# Shaping a nanobody against TdcF

A threonine stood on a helix of TdcF, offering a carbon surface to pack against and a backbone open to hydrogen bonding. Around it lay the site approached by our nanobody, or VHH, on this bacterial reactive intermediate deaminase. Every structure and binding outcome you will meet here was predicted by computer, and none was measured.

The target sequence: MKREVVRVEPISTWLERWKAPASVVTCAGNMVFVSGLPPFDPATGEIAAGASIERQSELVMEQLKLCLVTAGASLDSVMKCNVFCTSAKHFATFNAVYARYFPKDPPTRIFVCIPEWTGPFDVEIDCIAMV

The starting nanobody: QVKLEESGGGLVQAGGSLRLSCAASGRTDGILSMGWFRQTPGKERELVAAIGWRSGSTHYADSVKGRFTISRDNAKSTVYLQMNSLKPEDTAVYYCAAIFWHSLFAYWGPGTQVTVSS

Predicted starting complex, target first:
């Protein structure tokens, strides 16, 4: 199978400005891979540093949904999510937001807290989906 | 090559409605998704709405949720944007976009002006 890159606007543009060496979406066969992304503020294209955990969670979930839709997938076709955060204290707040996007038969998931990372944000999610 | 052509723009009073259409012609096999973006002078293009071509799944910008509806007609290779309860803030050039399987970039239409007067 050949790996293909899919641009997701405006996120691909924002990621390029941030100079992250990653594609927003890649596909091979019927598989779709969505990058872990910082929570971008859609009004400015900047990382939503200092936003509440609820707002950061909403932003990363909305970005995930946009990436899936753009790649021809949907939330219903997600097989796996990897969730990363800065503190276990965020678990309940993130889950409340997350459950709005996966209300029935949610995909497999890992939720992991990281002691350090370099970005000025607290939540990140990636996923694998099928078309 | 694919060609995108928008129509349905124009002048409308606040509170009114417009329906935009974007027809894709040429090589239309392999469309993954289509969508609408808008741009005002001096600002970045912003997402308005997107639709997955096969799935029909939709995504909307917060500023238009509940007022705008994206839909598609796969047989006509056409995407629509129904815009209700229009506000002066919706004034912009609206661009149709398409993403194809195996494509490294989005394809864009030439844009159509929407002007909402108070």
């Amino acid at each position: 199978m050949k790996r293909e890159v899919v641009r997701v606007e405006p996120i691909s543009t924002w990621l390029e400005r941030w100079k992250a060496p990653a594609s927003v979406v890649t596909c091979a066969g019927n598989m779709v891979f969505v990058s872990g992304l910082p929570p971008f503020d859609p009004a400015t294209g900047e990382i939503a540093a200092g936003a509440s955990i609820e707002r950061q969670s909403e932003l990363v979930m909305e970005q995930l949904k946009l990436c899936l839709v753009t790649a021809g997938a949907s939330l219903d076709s997600v097989m796996k999510c990897n969730v990363f955060c800065t503190s276990a204290k965020h678990f309940a707040t993130f889950n409340a937001v997350y459950a709005r996007y996966f209300p029935k038969d949610p995909p497999t998931r890992i939720f992991v807290c990281i002691p350090e990372w370099t970005g000025p944000f607290d939540v990140e999610i990636d996923c694998i989906a099928m078309v | 090559q694919v060609k995108l052509e928008e129509s349905g723009g124009g002048l409308v009073q606040a509170g009114g409605s417009l329906r935009l259409s974007c027809a894709a012609s040429g090589r239309t096999d392999g469309i993954l998704s289509m969508g609408w973006f808008r741009q005002t002078p001096g600002k970045e293009r912003e997402l308005v709405a997107a639709i997955g071509w096969r799935s029909g799944s939709t995504h909307y910008a917060d500023s238009v949720k509940g007022r705008f509806t994206i839909s598609r007609d796969n047989a006509k290779s056409t995407v629509y944007l129904q815009m209700n309860s229009l506000k002066p803030e919706d004034t912009a050039v609206y661009y149709c976009a398409a993403i194809f399987w195996h494509s490294l970039f989005a394809y864009w239409g030439p844009g159509t002006q929407v002007t909402v007067s108070s």

We count residues sequentially along each chain, without an antibody numbering scheme. The threonine was the target's Thr70, held by the binder's Ser33 in CDR1 and Ile99 in CDR3. The rest of CDR3 reached the target's strand around Glu4, while CDR2 and the framework met the helix near Leu66.

In each round, a script mutated the best binder so far, the incumbent, and the variant was compared with it.

## Round 1: Positions 32 and 33

When phenylalanine in place of Leu32 and alanine in place of Ser33 were introduced, the predicted verdict for binding was impairment.

In CDR1, Leu32 had rested against the target's Val6 and Ala71, while Ser33 hydrogen-bonded to the backbone of Thr70. The variant could not be placed with confidence, so its contacts were unknown. A bulky ring or a missing hydroxyl could each have been responsible. The starting design stayed.

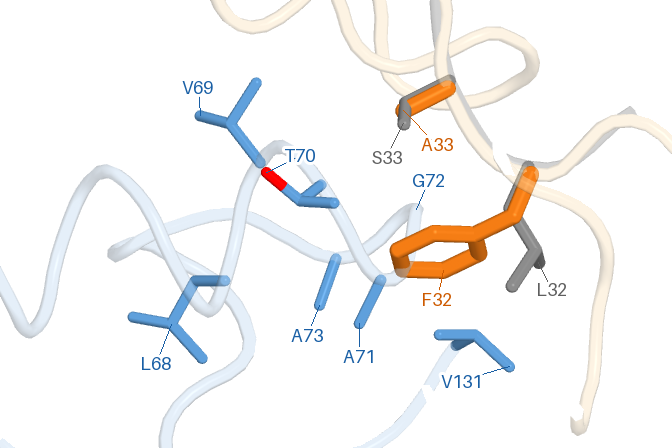
Phenylalanine in place of Leu32 and alanine in place of Ser33, laid onto the earlier pose near Thr70 and Ala71, with old side chains gray, new ones orange and target residues blue. Throughout, dashed lines are the polar contacts of just the one model drawn; the discussion ignores those that don't recur across predictions.

## Round 2: Position 101

Looking at lysine in place of Trp101, the computed verdict was strongly favorable.

This CDR3 tryptophan had packed against the target's Cys27, whereas lysine lay against Glu4. A flexible, positive side chain plausibly suited that acidic neighbor better, although no salt bridge appeared in this model. The binder's Thr58 lost its backbone hydrogen bond to the target's Lys65, but the variant became the incumbent.

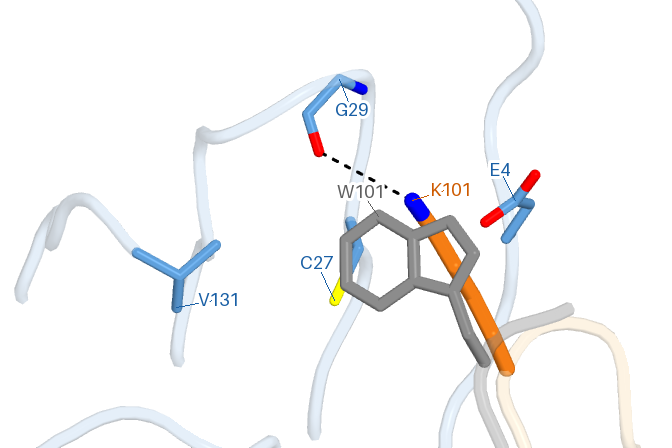
Lysine in place of Trp101, with the target's Glu4 and Cys27.

## Round 3: Positions 57 and 99

We swapped in aspartate in place of Ser57 and tyrosine in place of Ile99, and ended up with a binder predicted to be stronger.

Tyrosine kept isoleucine's packing on the target's Thr70 and added a hydrogen bond to the backbone of Glu9. Asp57 in CDR2, like the serine, only grazed the target around Val69 and Ser74. The binder's Thr58 recovered its hydrogen bond, while Leu32 slipped off the target's Val6. The credit could not be divided, and both mutations were carried forward.

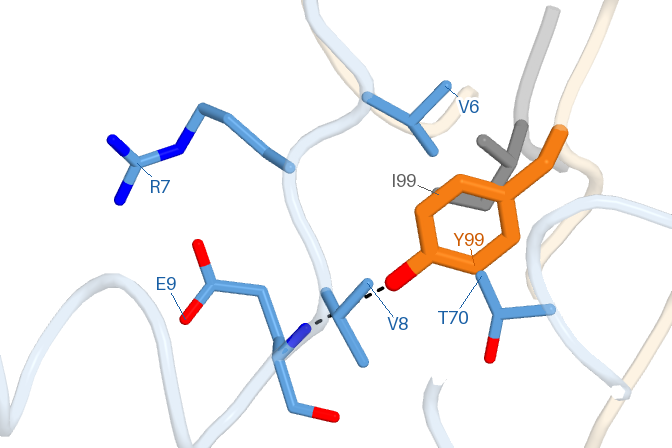
Tyrosine in place of Ile99, with the target's Glu9 and Thr70.

## Round 4: Positions 32, 57 and 102

Together, phenylalanine in place of Leu32, serine in place of Asp57 and lysine in place of His102 severely compromised predicted affinity.

Phenylalanine still touched the target's Ala71, and serine settled against Ser74. Lys102 in CDR3 packed on the target's Glu4 but lacked histidine's hydrogen bond to it. Another positive charge there was no guarantee of a gain, though any of these mutations could have caused the loss. We kept the incumbent.

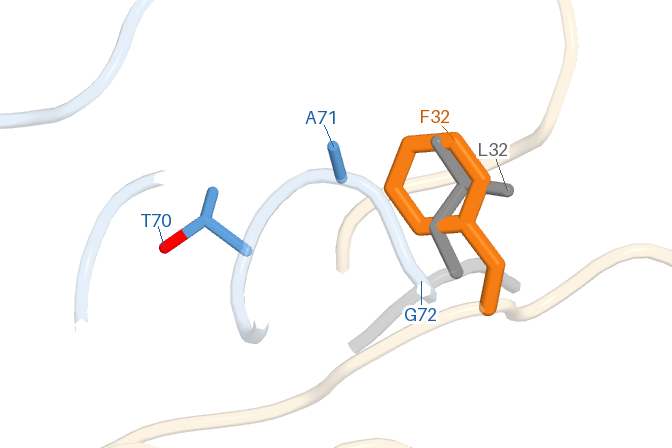
Phenylalanine in place of Leu32, with the target's Thr70, Ala71 and Gly72.

## Round 5: Positions 52, 57 and 103

With arginine in place of Gly52, isoleucine in place of Asp57 and glutamine in place of Ser103, predicted binding fell steeply.

The original residues had only skimmed the target, Gly52 near Val69, Asp57 near Ser74 and Ser103 near Val5. No reliable arrangement emerged for the variant, which was dropped. Glycine can occupy places too tight for a side chain, so crowding by arginine in CDR2 was one possibility.

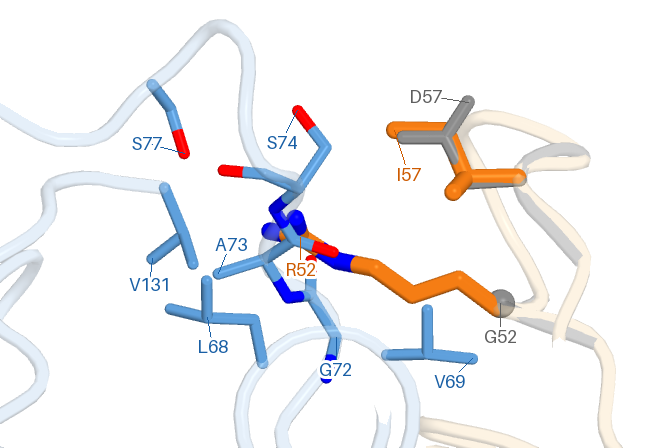
Arginine in place of Gly52 and isoleucine in place of Asp57, laid onto the earlier pose near the target's Val69 and Ser74.

## Round 6: Positions 57, 99 and 104

The binder received glutamate in place of Asp57, serine in place of Tyr99 and aspartate in place of Leu104. The modelled outcome was essentially no change.

The longer glutamate packed against the target's Val69 and Ser74. Serine gave up tyrosine's hold on Glu9 and Thr70, and aspartate loosened leucine's contact with Val5. Meanwhile, the binder's Leu32, Phe37 and Trp108 gained packing on the target's Val6, Pro10 and Glu9, respectively. Gains and losses may have cancelled, and the incumbent remained.

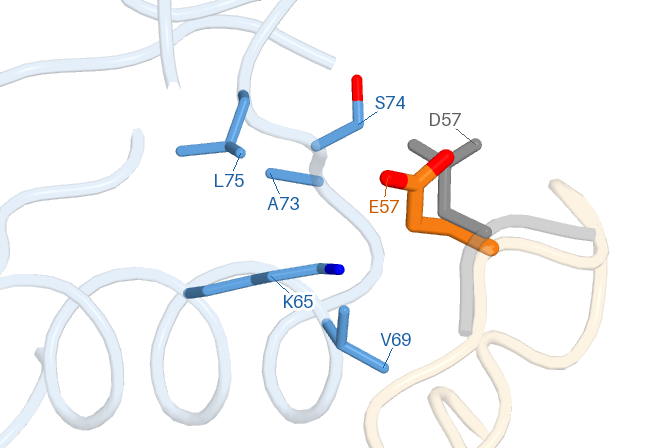
Glutamate in place of Asp57, with the target's Val69 and Ser74.

## Round 7: Positions 51, 52 and 58

When valine in place of Ile51, arginine in place of Gly52 and serine in place of Thr58 were introduced, the computed verdict was severe impairment.

In CDR2, Ile51 and Gly52 had brushed the target's Val69, and Thr58 had made its backbone hydrogen bond to the target's Lys65. This variant had no dependable binding geometry and was discarded. It shared Arg52 with round 5, which deepened the suspicion without isolating the cause.

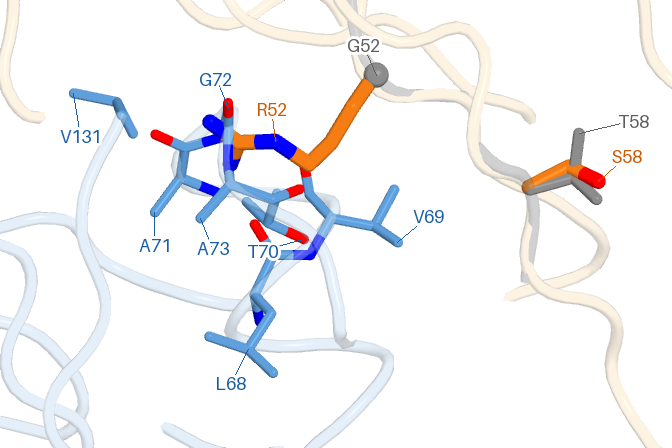
Arginine in place of Gly52 and serine in place of Thr58, laid onto the earlier pose near the target's Val69 and Thr70.

## Round 8: Positions 99 and 105

For isoleucine in place of Tyr99 and proline in place of Phe105, the predicted verdict was neutral.

Isoleucine kept the packing on the target's Thr70 without the bond to Glu9, suggesting that bond was dispensable. Proline in CDR3 only grazed the target's Arg7, where phenylalanine had packed. The binder's Leu104 left Val5, while Leu32 and Lys101 regained packing on Val6 and Glu4. Neither mutation was kept.

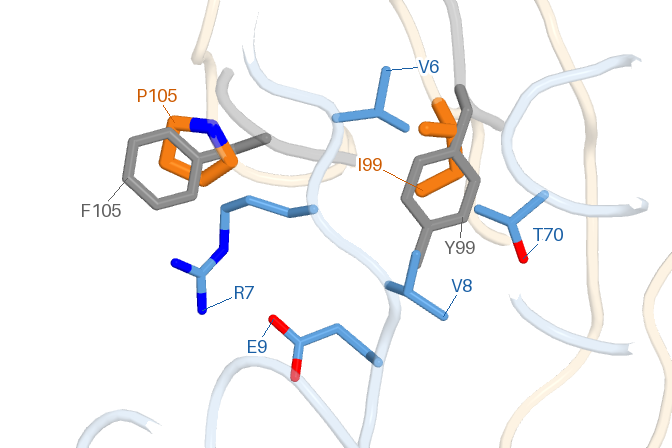
Isoleucine in place of Tyr99 and proline in place of Phe105, with the target's Arg7, Glu9 and Thr70.

## Round 9: Position 31

We swapped in arginine in place of Ile31 and ended up with a binder expected to be far weaker.

Neither side chain made a lasting contact with the target, so direct contacts did not explain this. The binder's Leu32 lost the target's Ala71, while its Trp53 and Arg54 picked up Gly72 and Val131. Perhaps isoleucine had helped hold CDR1 in shape. The incumbent stood.

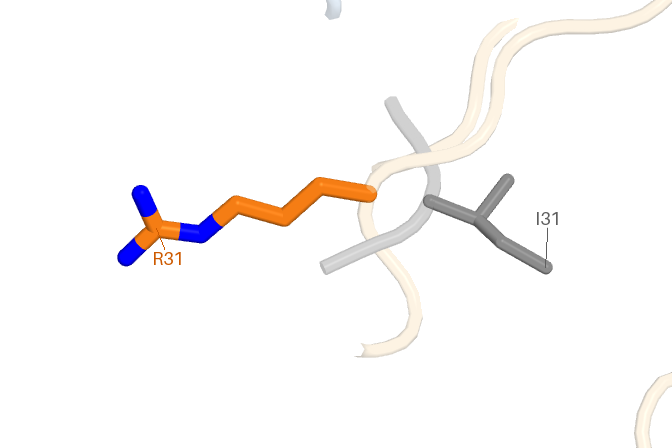
Arginine in place of Ile31, with no target residue near enough to be drawn.

## Round 10: Positions 99, 104 and 105

The combination of isoleucine in place of Tyr99, proline in place of Leu104 and proline in place of Phe105 boosted predicted affinity.

Isoleucine packed on the target's Thr70 without tyrosine's hydrogen bond, and Pro105 took over the packing on Arg7. Pro104 abandoned leucine's contact with Val5 and had no steady partner. Elsewhere, the binder's Lys101 formed a salt bridge with the target's Glu4, His102 lost its hydrogen bond there, and Leu32 regained Val6.

Only Pro104 separated this variant from that of round 8, so it made the difference in this setting. Proline restricts the backbone, and the adjacent pair may have held CDR3 in a useful shape. This became the incumbent.

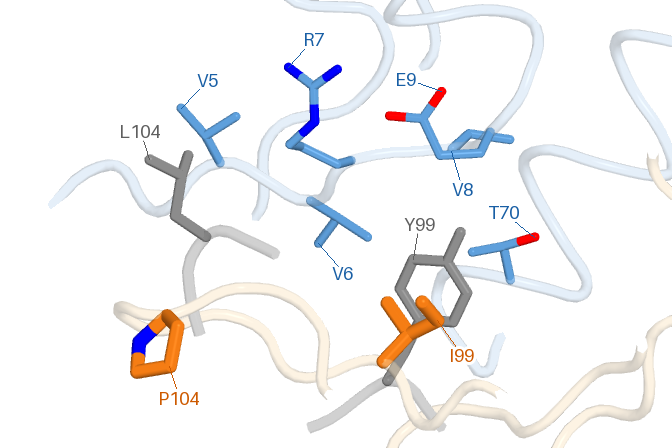
Isoleucine in place of Tyr99 and proline in place of Leu104, with the target's Val5, Arg7 and Thr70.

## Round 11: Position 33

With leucine in place of Ser33, modelled binding fell.

Leucine packed on the target's Val69 and Thr70 but could not supply serine's hydrogen bond to the Thr70 backbone. The binder gained packing elsewhere, yet Leu32 lost the target's Ala71 and Thr58 lost its hydrogen bond. A small polar side chain seemed to fit here better than extra hydrophobic bulk, and serine stayed.

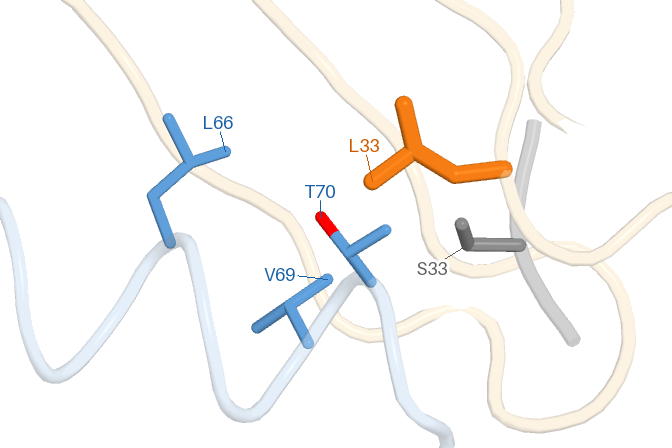
Leucine in place of Ser33, with the target's Leu66, Val69 and Thr70.

## Round 12: Positions 99, 101 and 105

The binder received threonine in place of Ile99, tryptophan in place of Lys101 and phenylalanine in place of Pro105. The predicted outcome was a large decline.

Threonine kept the packing on the target's Thr70 and added a hydrogen bond to its backbone, while the binder's His102 bonded to Glu4 again. But tryptophan lost lysine's salt bridge to Glu4, and phenylalanine lost proline's contact with Arg7. Round 2 made tryptophan the likeliest culprit. We rejected the variant.

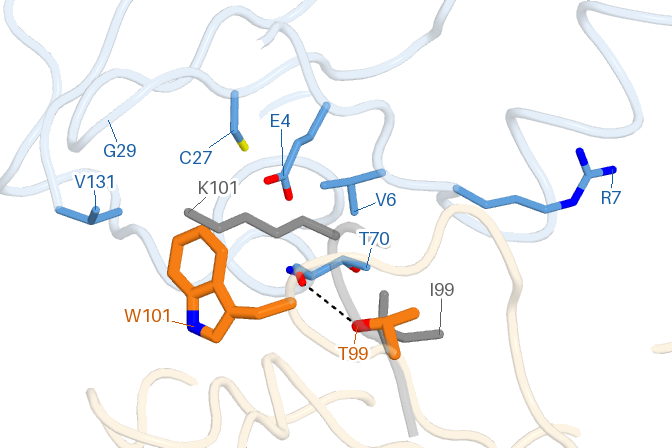
Tryptophan in place of Lys101 and threonine in place of Ile99, with the target's Glu4, Cys27 and Thr70.

## Round 13: Positions 99, 101 and 102

When lysine in place of Ile99, glycine in place of Lys101 and methionine in place of His102 were introduced, the modelled verdict was heavy impairment.

Ile99 had packed on the target's Thr70 and Lys101 had paired with Glu4, while His102 had no lasting partner. The variant's placement was too uncertain to read contacts from. Glycine could not have kept the salt bridge, and it may also have loosened the loop. The incumbent held.

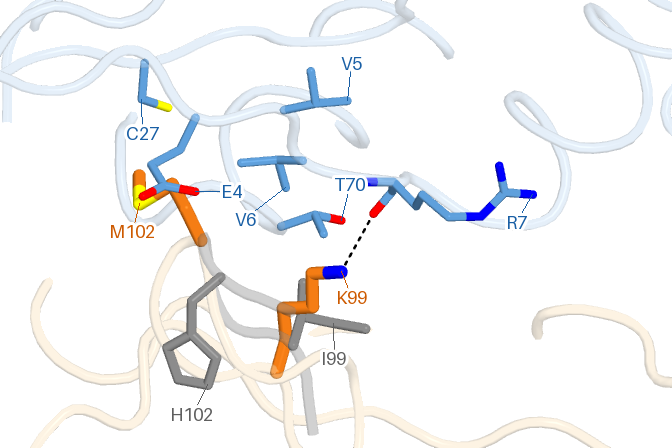
Methionine in place of His102 and lysine in place of Ile99, with the target's Glu4 and Thr70.

## Round 14: Positions 33, 57 and 101

Looking at alanine in place of Ser33, serine in place of Asp57 and tryptophan in place of Lys101, the predicted verdict was strongly unfavorable.

Alanine still touched the target's Thr70 but lost the hydrogen bond. Tryptophan packed on Glu4 and Cys27 without a salt bridge, and position 57 remained peripheral. The binder's Leu32 also left the target's Ala71. Packing apparently could not replace the polar interactions, and nothing was carried forward.

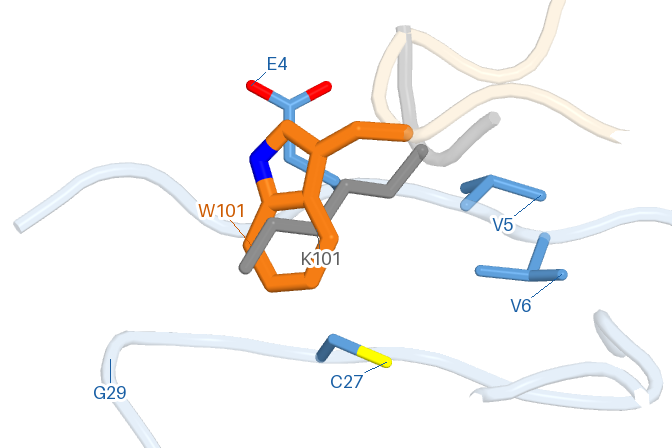
Tryptophan in place of Lys101, with the target's Glu4 and Cys27.

## Round 15: Positions 32, 52 and 100

We swapped in phenylalanine in place of Leu32, glutamine in place of Gly52 and isoleucine in place of Phe100, and the binder was computed to be much weaker.

Leu32 had packed on the target's Val6 and Ala71, Gly52 had skimmed Val69, and Phe100 in CDR3 had no regular contact. No trustworthy complex emerged. Added bulk at 32 or 52 was again suspect, though unproven, and the incumbent remained.

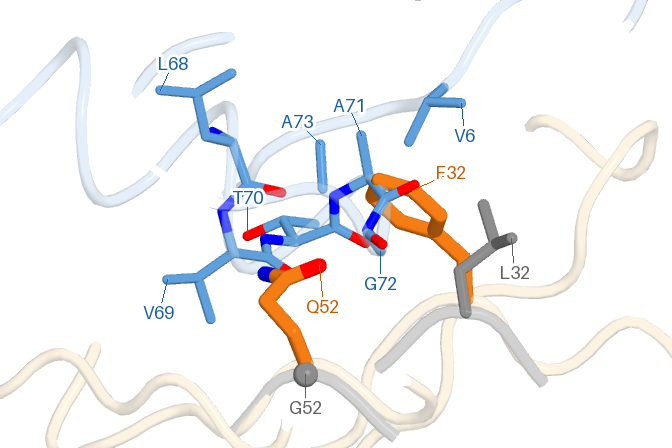
Phenylalanine in place of Leu32 and glutamine in place of Gly52, laid onto the earlier pose near the target's Val6, Val69 and Ala71.

## Round 16: Position 32

The mutation to isoleucine in place of Leu32 left predicted affinity about the same.

Isoleucine, equally large and hydrophobic, preserved the packing on the target's Val6 and Ala71. The binder's Asp57 and Lys101 gained packing on Ser74 and Cys27. Lys101 also lost its salt bridge, a caution against resting its whole value on that interaction. Leucine stayed.

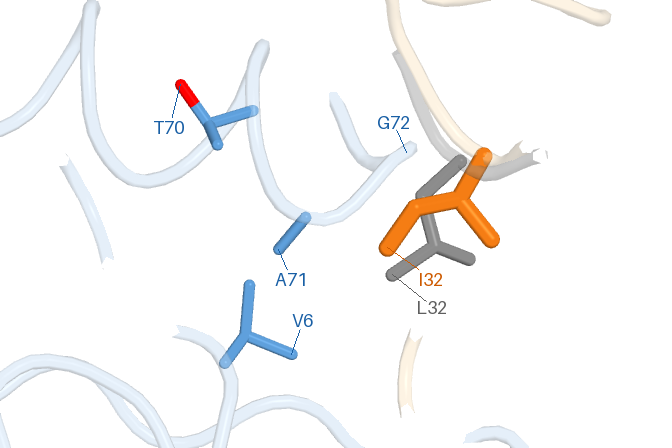
Isoleucine in place of Leu32, with the target's Val6 and Ala71.

## Round 17: Position 32

With glycine in place of Leu32, predicted binding fell sharply.

The side chain that had met the target's Val6 and Ala71 was gone, and the variant could not be positioned reliably. Lost hydrophobic packing, a floppier CDR1, or both could have explained it. We kept the incumbent.

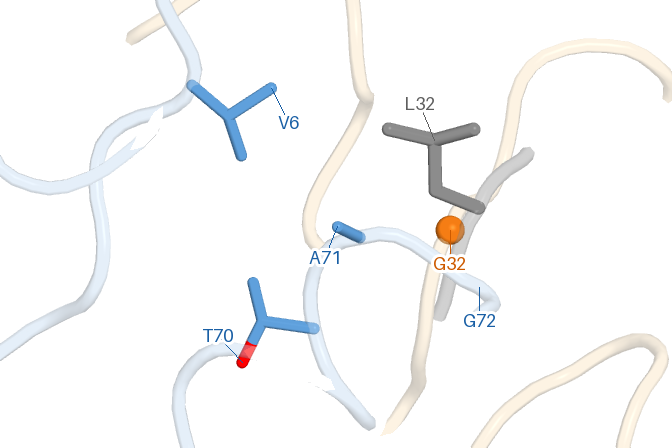
Glycine in place of Leu32, with the target's Val6 and Ala71.

## The resulting design

The best design overall came from round 10: QVKLEESGGGLVQAGGSLRLSCAASGRTDGILSMGWFRQTPGKERELVAAIGWRSGDTHYADSVKGRFTISRDNAKSTVYLQMNSLKPEDTAVYYCAAIFKHSPPAYWGPGTQVTVSS

It differed from the start by Asp57, Lys101, Pro104 and Pro105, with position 99 back at isoleucine. Its predicted binding was far better, and its interface was modelled with confidence.

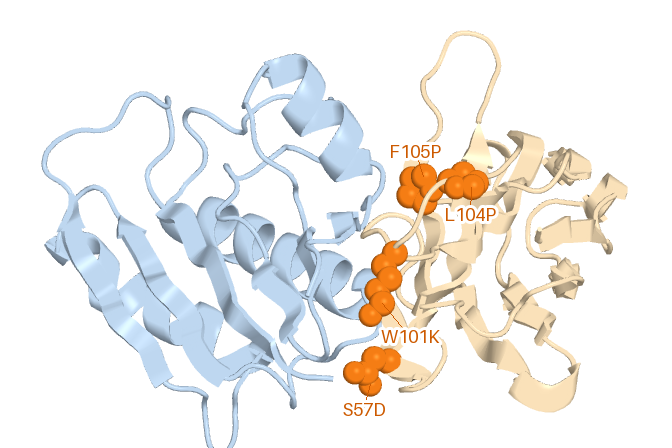
The final complex, with the target pale blue, the binder pale orange and side chains that differ from the start as orange spheres.

## What TdcF asked of a binder

The predictions favored lysine at binder position 101, facing the target's Glu4. At 32 they favored a medium aliphatic side chain, leucine or isoleucine, against Val6 and Ala71. At 33 they preferred a small hydrogen-bond donor, serine, for the Thr70 backbone. Position 99 was more accommodating, with isoleucine or tyrosine packing on Thr70. Prolines at 104 and 105 were favored as a pair, probably for loop shape, while the case for an acidic residue at 57 rested only on combined mutations.

The remaining contacts were not tested individually. The binder's Phe37 packed on the target's Glu9, its Leu47 and His59 on Leu66, and its Thr58 backbone bonded to the target's Lys65. The binder's Glu44, Asp62 and Lys65 formed salt bridges with the target's Arg17, Arg55 and Glu62, respectively.

The predictions argued against tryptophan at 101, glycine at 32, leucine at 33 and arginine at 31. Phenylalanine at 32, alanine at 33 and large side chains at 52 appeared only in losing combinations, so they were best avoided too, on weaker evidence.